# Fitting a minibinder to an EthD domain

A phenylalanine sits in a loop of the target, an EthD domain-containing protein from Actinomycetes, within a site that also takes in strand and helix residues. Facing it is an 81-residue helical minibinder. All structures and binding effects here are computed estimates, untested by experiment.

Target sequence: MIRVTFLYPKTAESTFDMDYYTSTHMPMLAATLGNDCHGWGADKITSGPYEAIGWTLVSNAEAWAAATATGKIRADVANYTNVFPAVAIGDVVSSTSGPAERV

Starting binder: SSKKERQLRRMARQVIKQLAPVIVASPSEKIAALYLAMLIPEDLKMLIKELKKEIKKEKDPKRREAKKIILKVAKEKLAAS

Structure prediction before any mutation:
């Protein structure tokens, strides 16, 4: 399982529409991944050099390549931000996303 | 438009700034391909243009080789589109 993380840089001119991102963009990415999406999240960054951070859990690299192949995910970026995200892709080593009890 | 071109150039420079150190640390076409997976043909064309400029100016051999790897992968992805 891999995590794809999007880090949206904060600049003097940067804008980020979190409502669109969480109500439209990330749900579209999840629907495109289908069964290969194991969750996603978004953070409004209040301290640090980013406007926002988003992430999705993806079955594997091949599923990520397939989901992005049409260009639809990229084409939607301008609808919620004027910055291009940094991308970090990692293997999930440890997580509490399993059957752990939640408060 | 000139606004769209400026935005694409900014995007391309950001991609190079972020990905080049990763490829210096781990020279890998597969890693570059994963990072570039979201990019569409107009992104790739601008990225290729900016990479060629940066390679000509790059004095550090490891950073220059990393940028050449990214350039190769970007060209291959564009050709396959």
């Amino acid at each position: 399982m891999i995590r794809v993380t999007f880090l949206y840089p904060k600049t003097a001119e940067s804008t980020f529409d979190m409502d669109y991102y969480t109500s439209t963009h990330m749900p579209m990415l999840a629907a495109t991944l289908g069964n290969d999406c194991h969750g996603w999240g978004a953070d409004k960054i209040t301290s640090g050099p980013y406007e926002a951070i988003g992430w999705t859990l993806v079955s594997n690299a091949e599923a990520w390549a397939a989901a992005t192949a049409t260009g639809k995910i990229r084409a939607d970026v301008a609808n919620y931000t004027n910055v291009f995200p940094a991308v970090a892709i990692g293997d999930v080593v440890s997580s509490t996303s399993g059957p752990a009890e939640r408060v | 438009s000139s606004k769209k071109e400026r935005q694409l150039r900014r995007m391309a420079r950001q991609v190079i700034k972020q990905l080049a150190p990763v490829i210096v640390a781990s020279p890998s076409e597969k890693i570059a391909a994963l990072y570039l997976a979201m990019l569409i043909p107009e992104d790739l064309k601008m990225l290729i243009k900016e990479l060629k400029k940066e390679i000509k100016k790059e004095k550090d051999p490891k950073r220059r080789e990393a940028k050449k790897i990214i350039l190769k992968v970007a060209k291959e992805k564009l050709a396959a589109s």

At the start, binder helix 1 meets target F84 and A86, helix 2 meets A61, T68 and V87, and the following loop and helix 3 reach R74. Each round mutates the incumbent, the best binder so far.

## Round 1: A37V

How is A37V predicted to change binding?

Result: It erodes predicted binding. In helix 2, valine keeps alanine's backbone hydrogen bond to target T68 and adds contact with A65, but binder I40 loses target G71. The extra bulk may displace the adjoining loop. Alanine stays.

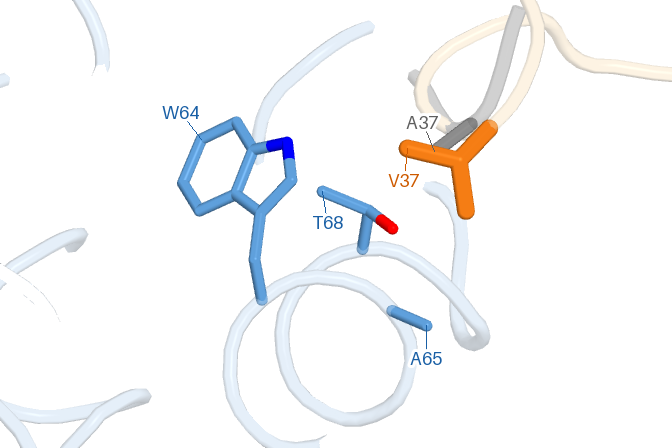
A37V, with the old side chain in gray, the new in orange, and target W64, A65 and T68 in blue. Dashes in these pictures mark polar contacts in a single prediction; the discussion ignores those that don't recur across predictions.

## Round 2: V15M

Is the V15M variant expected to bind better or worse than the incumbent?

Result: Better, by prediction, and M15 is carried forward. Valine in helix 1 only grazes target F84, whereas the longer, flexible methionine rests against it, plausibly burying more of the ring. Binder Y35 also gains contact with target I89 and a hydrogen bond to its backbone.

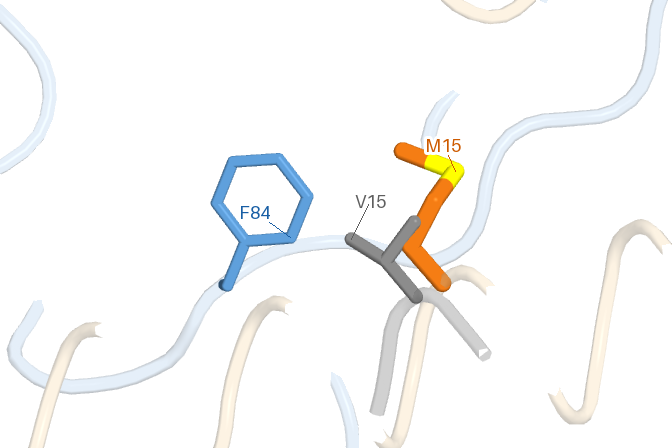
V15M beside target F84.

## Round 3: Y35F

Does Y35F help or hurt modeled binding?

Result: It hurts greatly in the model and is dropped. Tyrosine in helix 2 lies along target V87, A88 and I89, hydrogen-bonding to the I89 backbone. Phenylalanine keeps only the I89 packing, and binder L39 loses target F84. The missing hydroxyl probably anchored the ring to the strand.

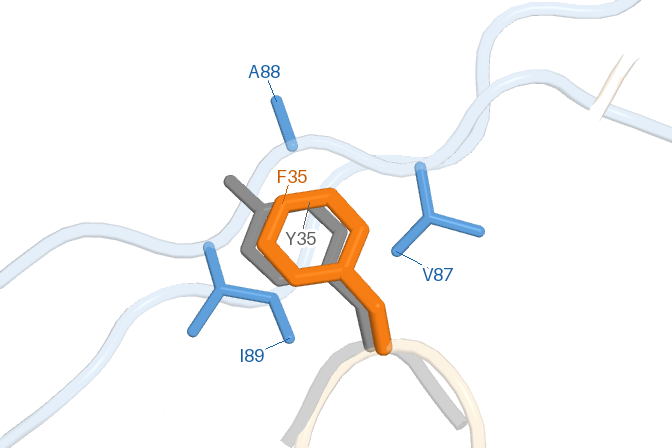
Y35F with target V87, A88 and I89.

## Round 4: M11R and Y35F

After M11R and Y35F, is the binder predicted to attach better?

Result: No, it is predicted to attach far less well, and neither is kept. In the incumbent, M11 of helix 1 touches target F84 and Y35 meets the strand. The variant cannot be placed reliably, so its contacts offer no explanation. Y35F was already costly alone, leaving arginine's share unknown.

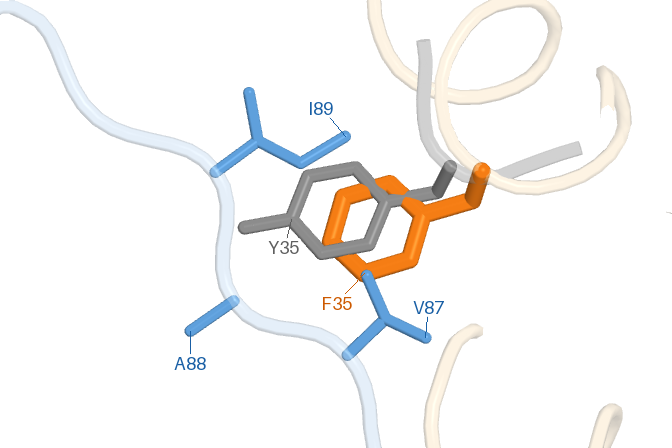
The pair's Y35F mutation, with target V87, A88 and I89.

## Round 5: M38I

Which word fits the M38I variant's computed binding: stronger or weaker?

Result: Stronger, as computed, so I38 joins the incumbent. This loop position keeps target T68 and R74 and now also reaches F6. Binder L34 gains target W64, while binder Y35 gives up A88. A compact, branched hydrophobic side chain may fill this spot more snugly than methionine.

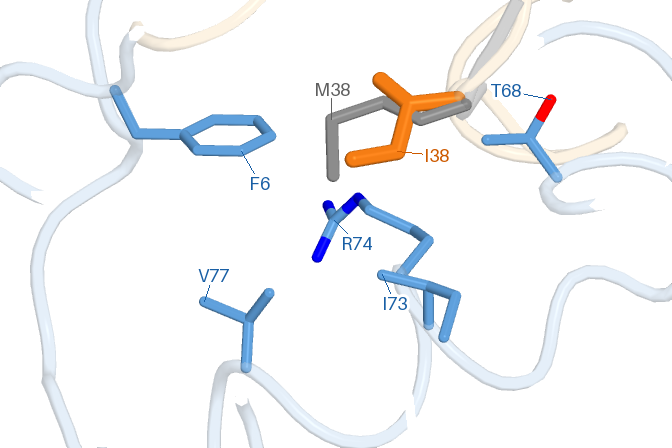
M38I among target F6, T68, I73, R74 and V77.

## Round 6: Y35N

In which direction, if any, does Y35N move predicted binding?

Result: Steeply downward in the prediction, so tyrosine stays. Asparagine scarcely reaches target V87 and I89 and loses the backbone hydrogen bond, while binder I38 loses target T68. A polar group apparently needs the ring's reach and packing surface here.

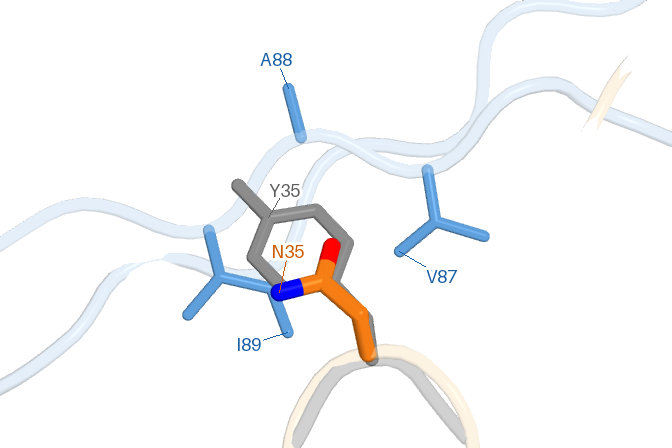
Y35N facing target V87, A88 and I89.

## Round 7: L34Y and I38V

What do L34Y and I38V do to modeled binding?

Result: They erode it severely in the model and are discarded. Before, L34 in helix 2 contacts target A61, W64 and I89, and binder I38 contacts F6, T68 and R74. Afterward, no dependable arrangement emerges. Tyrosine might crowd its site or valine underfill its own, but their effects cannot be separated.

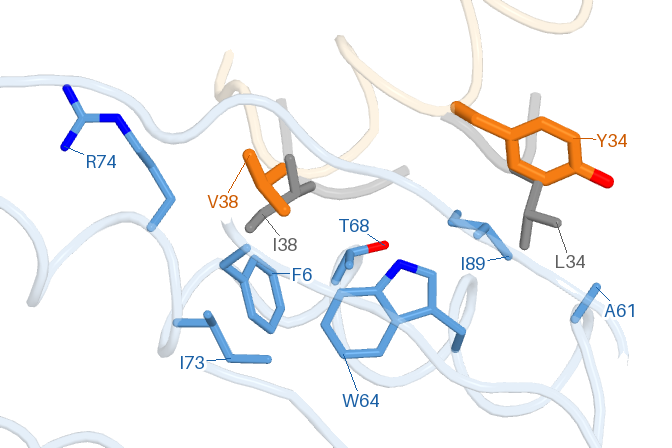
L34Y and I38V with target F6, A61, W64, T68, I73, R74 and I89.

## Round 8: Q14M and I38Q

Is the variant with Q14M and I38Q expected to bind better or worse?

Result: Far worse, by prediction, and the incumbent stands. In helix 1, methionine forfeits glutamine's hydrogen bond to the target F84 backbone and only brushes P9 and F84. Binder Q38 retains target T68 but loses F6 and R74. Either the missing bond or the polar amide in a hydrophobic spot could be responsible.

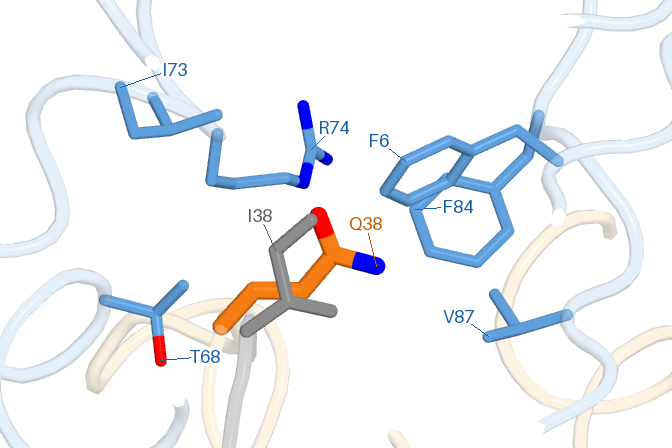
I38Q amid target F6, T68, I73, R74, F84 and V87.

## Round 9: M11V

Does M11V help or hurt computed binding?

Result: Neither; the estimate is about the same, and M11 remains. Valine still contacts target F84, suggesting that a smaller hydrophobic residue suffices. Binder Q14 gains packing against F84, while binder I38 loses target T68.

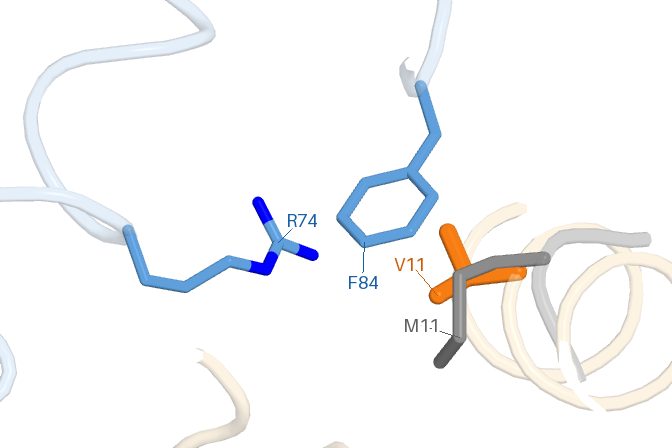
M11V near target R74 and F84.

## Round 10: L34I

After L34I, is the binder predicted to attach better than before?

Result: No, it is predicted to attach less well, so leucine stays. Isoleucine keeps target A61 and I89 but misses W64, and binder Y35 loses its hydrogen bond to I89. The two side chains are equal in size, so the branch position probably matters.

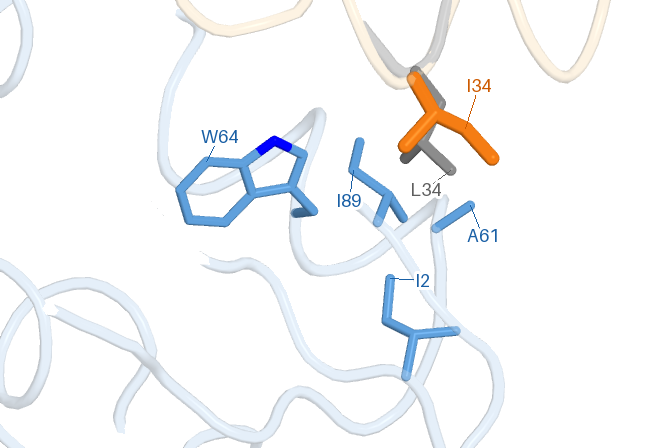
L34I with target I2, A61, W64 and I89.

## Round 11: K30E

Is modeled binding stronger or weaker with K30E?

Result: Neither; it is modeled as about equal, and K30 is retained. Neither residue makes lasting contact with the target from this helix 2 position, which likely explains why reversing the charge matters little.

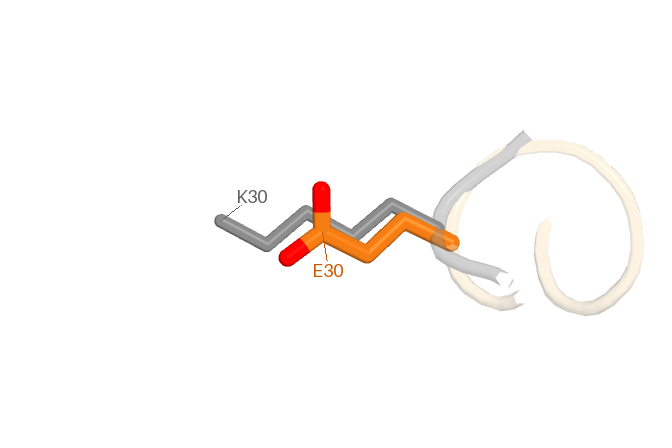
K30E, with no target residue near enough to draw.

## Round 12: R9K and Q18N

Which way, if at all, do R9K and Q18N shift predicted binding?

Result: Upward: predicted binding improves, and both helix 1 mutations enter the incumbent. Position 9 has no steady target contact before or after. N18, like the glutamine it replaces, touches target A86 and V87 and hydrogen-bonds to the V87 backbone. Binder Q14 loses its bond to target F84. These contacts do not explain the gain, and neither mutation can be credited alone.

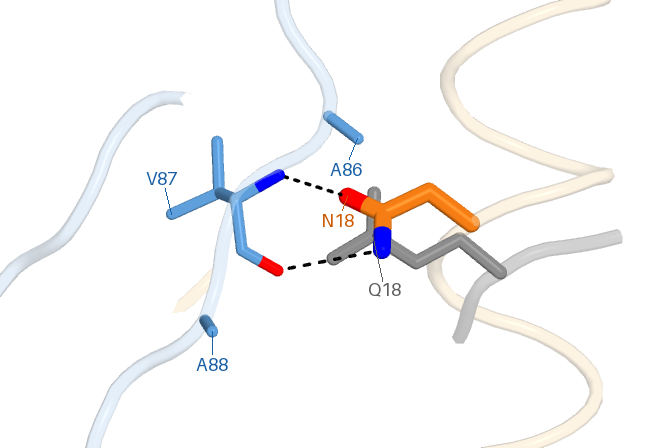
Q18N alongside target A86, V87 and A88.

## Round 13: I38H

How does I38H change computed binding?

Result: It erodes computed binding and is set aside. Isoleucine now contacts target T68 and R74; histidine keeps T68 and trades R74 for F6, while binder A37 gains target A65. A flat, polar ring may fit less well than an aliphatic chain, and reaching F6 is evidently not enough.

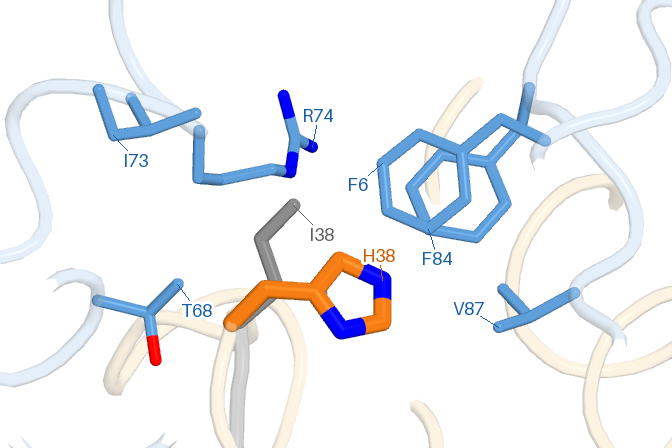
I38H among target F6, T68, I73, R74, F84 and V87.

## Round 14: M15V and I38M

With M15V and I38M, is binding expected to be better or worse than the incumbent's?

Result: Far worse, by prediction, so both reversions are rejected. V15 hardly meets target F84, and M38 swaps target T68 for F6. Binder N18 loses its hold on the strand, although binder Q14 and Y35 gain hydrogen bonds to the backbones of target F84 and V87, respectively. The decline agrees with rounds 2 and 5.

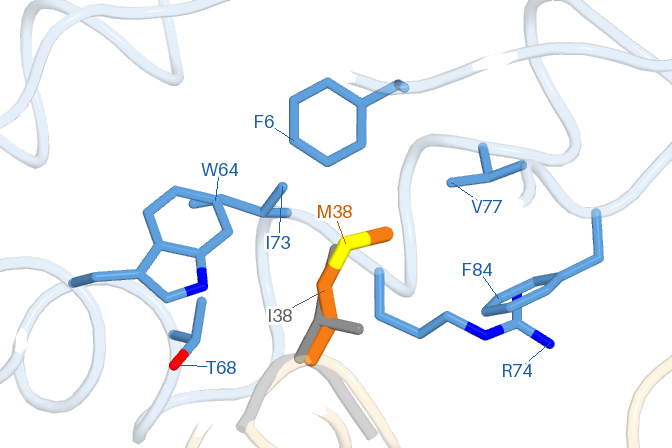
I38M with target F6, W64, T68, I73, R74, V77 and F84.

## Round 15: N18V

Is N18V predicted to help or hurt?

Result: It hurts predicted binding, and N18 stays. Valine has no side-chain amide to bond with the target V87 backbone and only skims A86 and V87. Binder Q14 gains hydrogen bonds to the target backbone at F84 and P85, plus contact with A86, apparently without making up the loss.

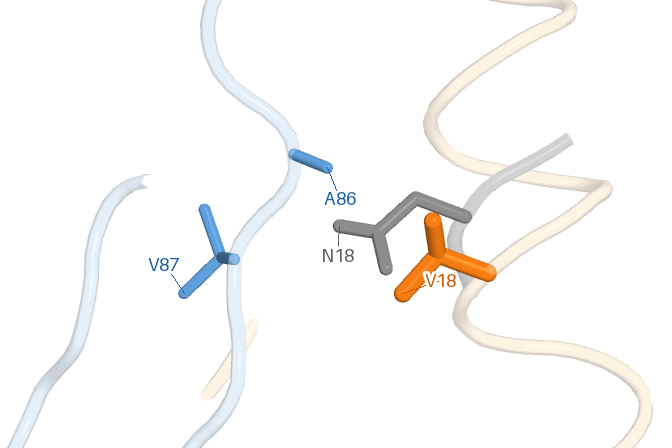
N18V beside target A86 and V87.

## Round 16: L34G

After L34G, does the modeled binder attach better?

Result: No, modeled attachment is far poorer, and leucine is kept. Glycine loses target A61 and W64 and makes only glancing contact with V87 and I89. The binder shifts, its N18 leaving the strand as its Y35 picks up target A86. Leucine's bulk probably seats helix 2, which glycine may also destabilize.

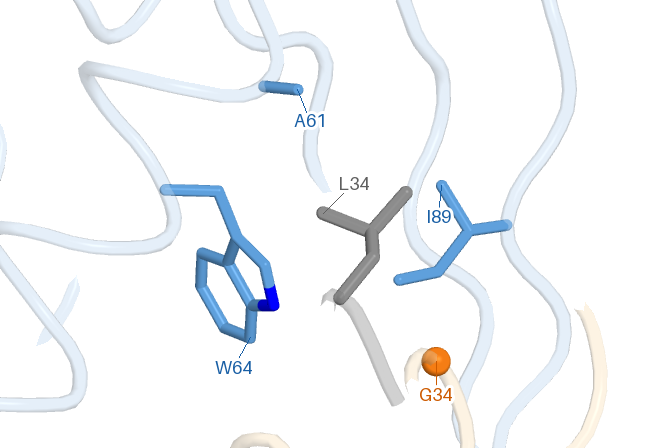
L34G opposite target A61, W64 and I89.

## Round 17: D43E

Does D43E make predicted binding stronger or weaker?

Result: Much weaker, as predicted, so D43 remains. In helix 3, glutamate preserves the salt bridge to target R74 but loses aspartate's packing against it. Binder I40 loses target G71, and binder N18 no longer packs against V87. The extra methylene may force a spacing that suits the rest of the interface poorly.

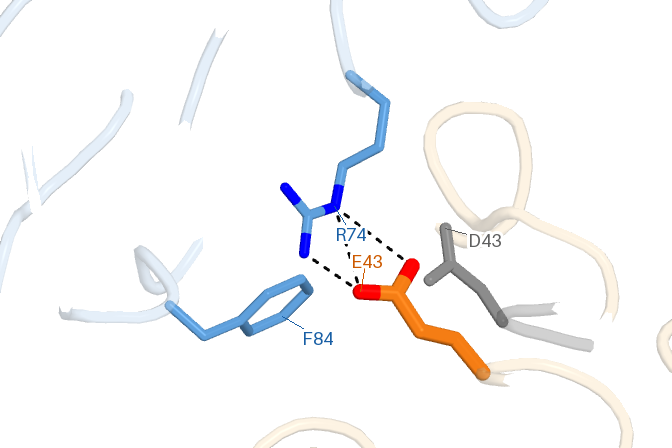
D43E near target R74 and F84.

## The final design

The best design is the incumbent from round 12, carrying R9K, V15M, Q18N and M38I. It is predicted to bind far better than the starting binder, with a confidently modeled interface.

Final binder: SSKKERQLKRMARQMIKNLAPVIVASPSEKIAALYLAILIPEDLKMLIKELKKEIKKEKDPKRREAKKIILKVAKEKLAAS

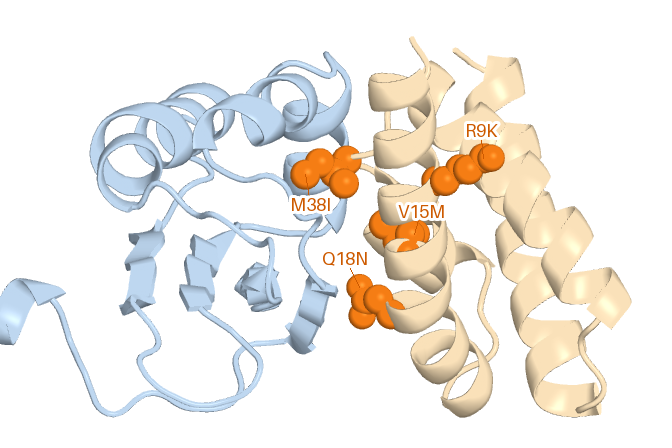
The whole final complex, with the target in pale blue, the binder in pale orange, and side chains that differ from the start as orange spheres.

## What this target wants from a binder

The predictions favor hydrophobic cover for target F84, which binder M11, Q14, M15 and L39 surround. Position 15 benefits from methionine's reach, whereas position 11 tolerates valine.

Along the target strand, they favor side chains that both pack and hydrogen-bond to the backbone: binder N18 at V87 and, especially, binder Y35 at I89.

Against the target helices, they favor leucine at binder position 34 for A61 and W64, isoleucine at 38 for T68 and R74, a small alanine at 37, and a short aspartate at 43 paired with R74. Binder I40 also contacts G71 and R74, though it was never varied.

The models argue against removing the hydroxyl or ring at 35, using isoleucine or glycine at 34, placing valine at 15, 18 or 37, putting histidine or perhaps other polar residues at 38, and lengthening the acid at 43.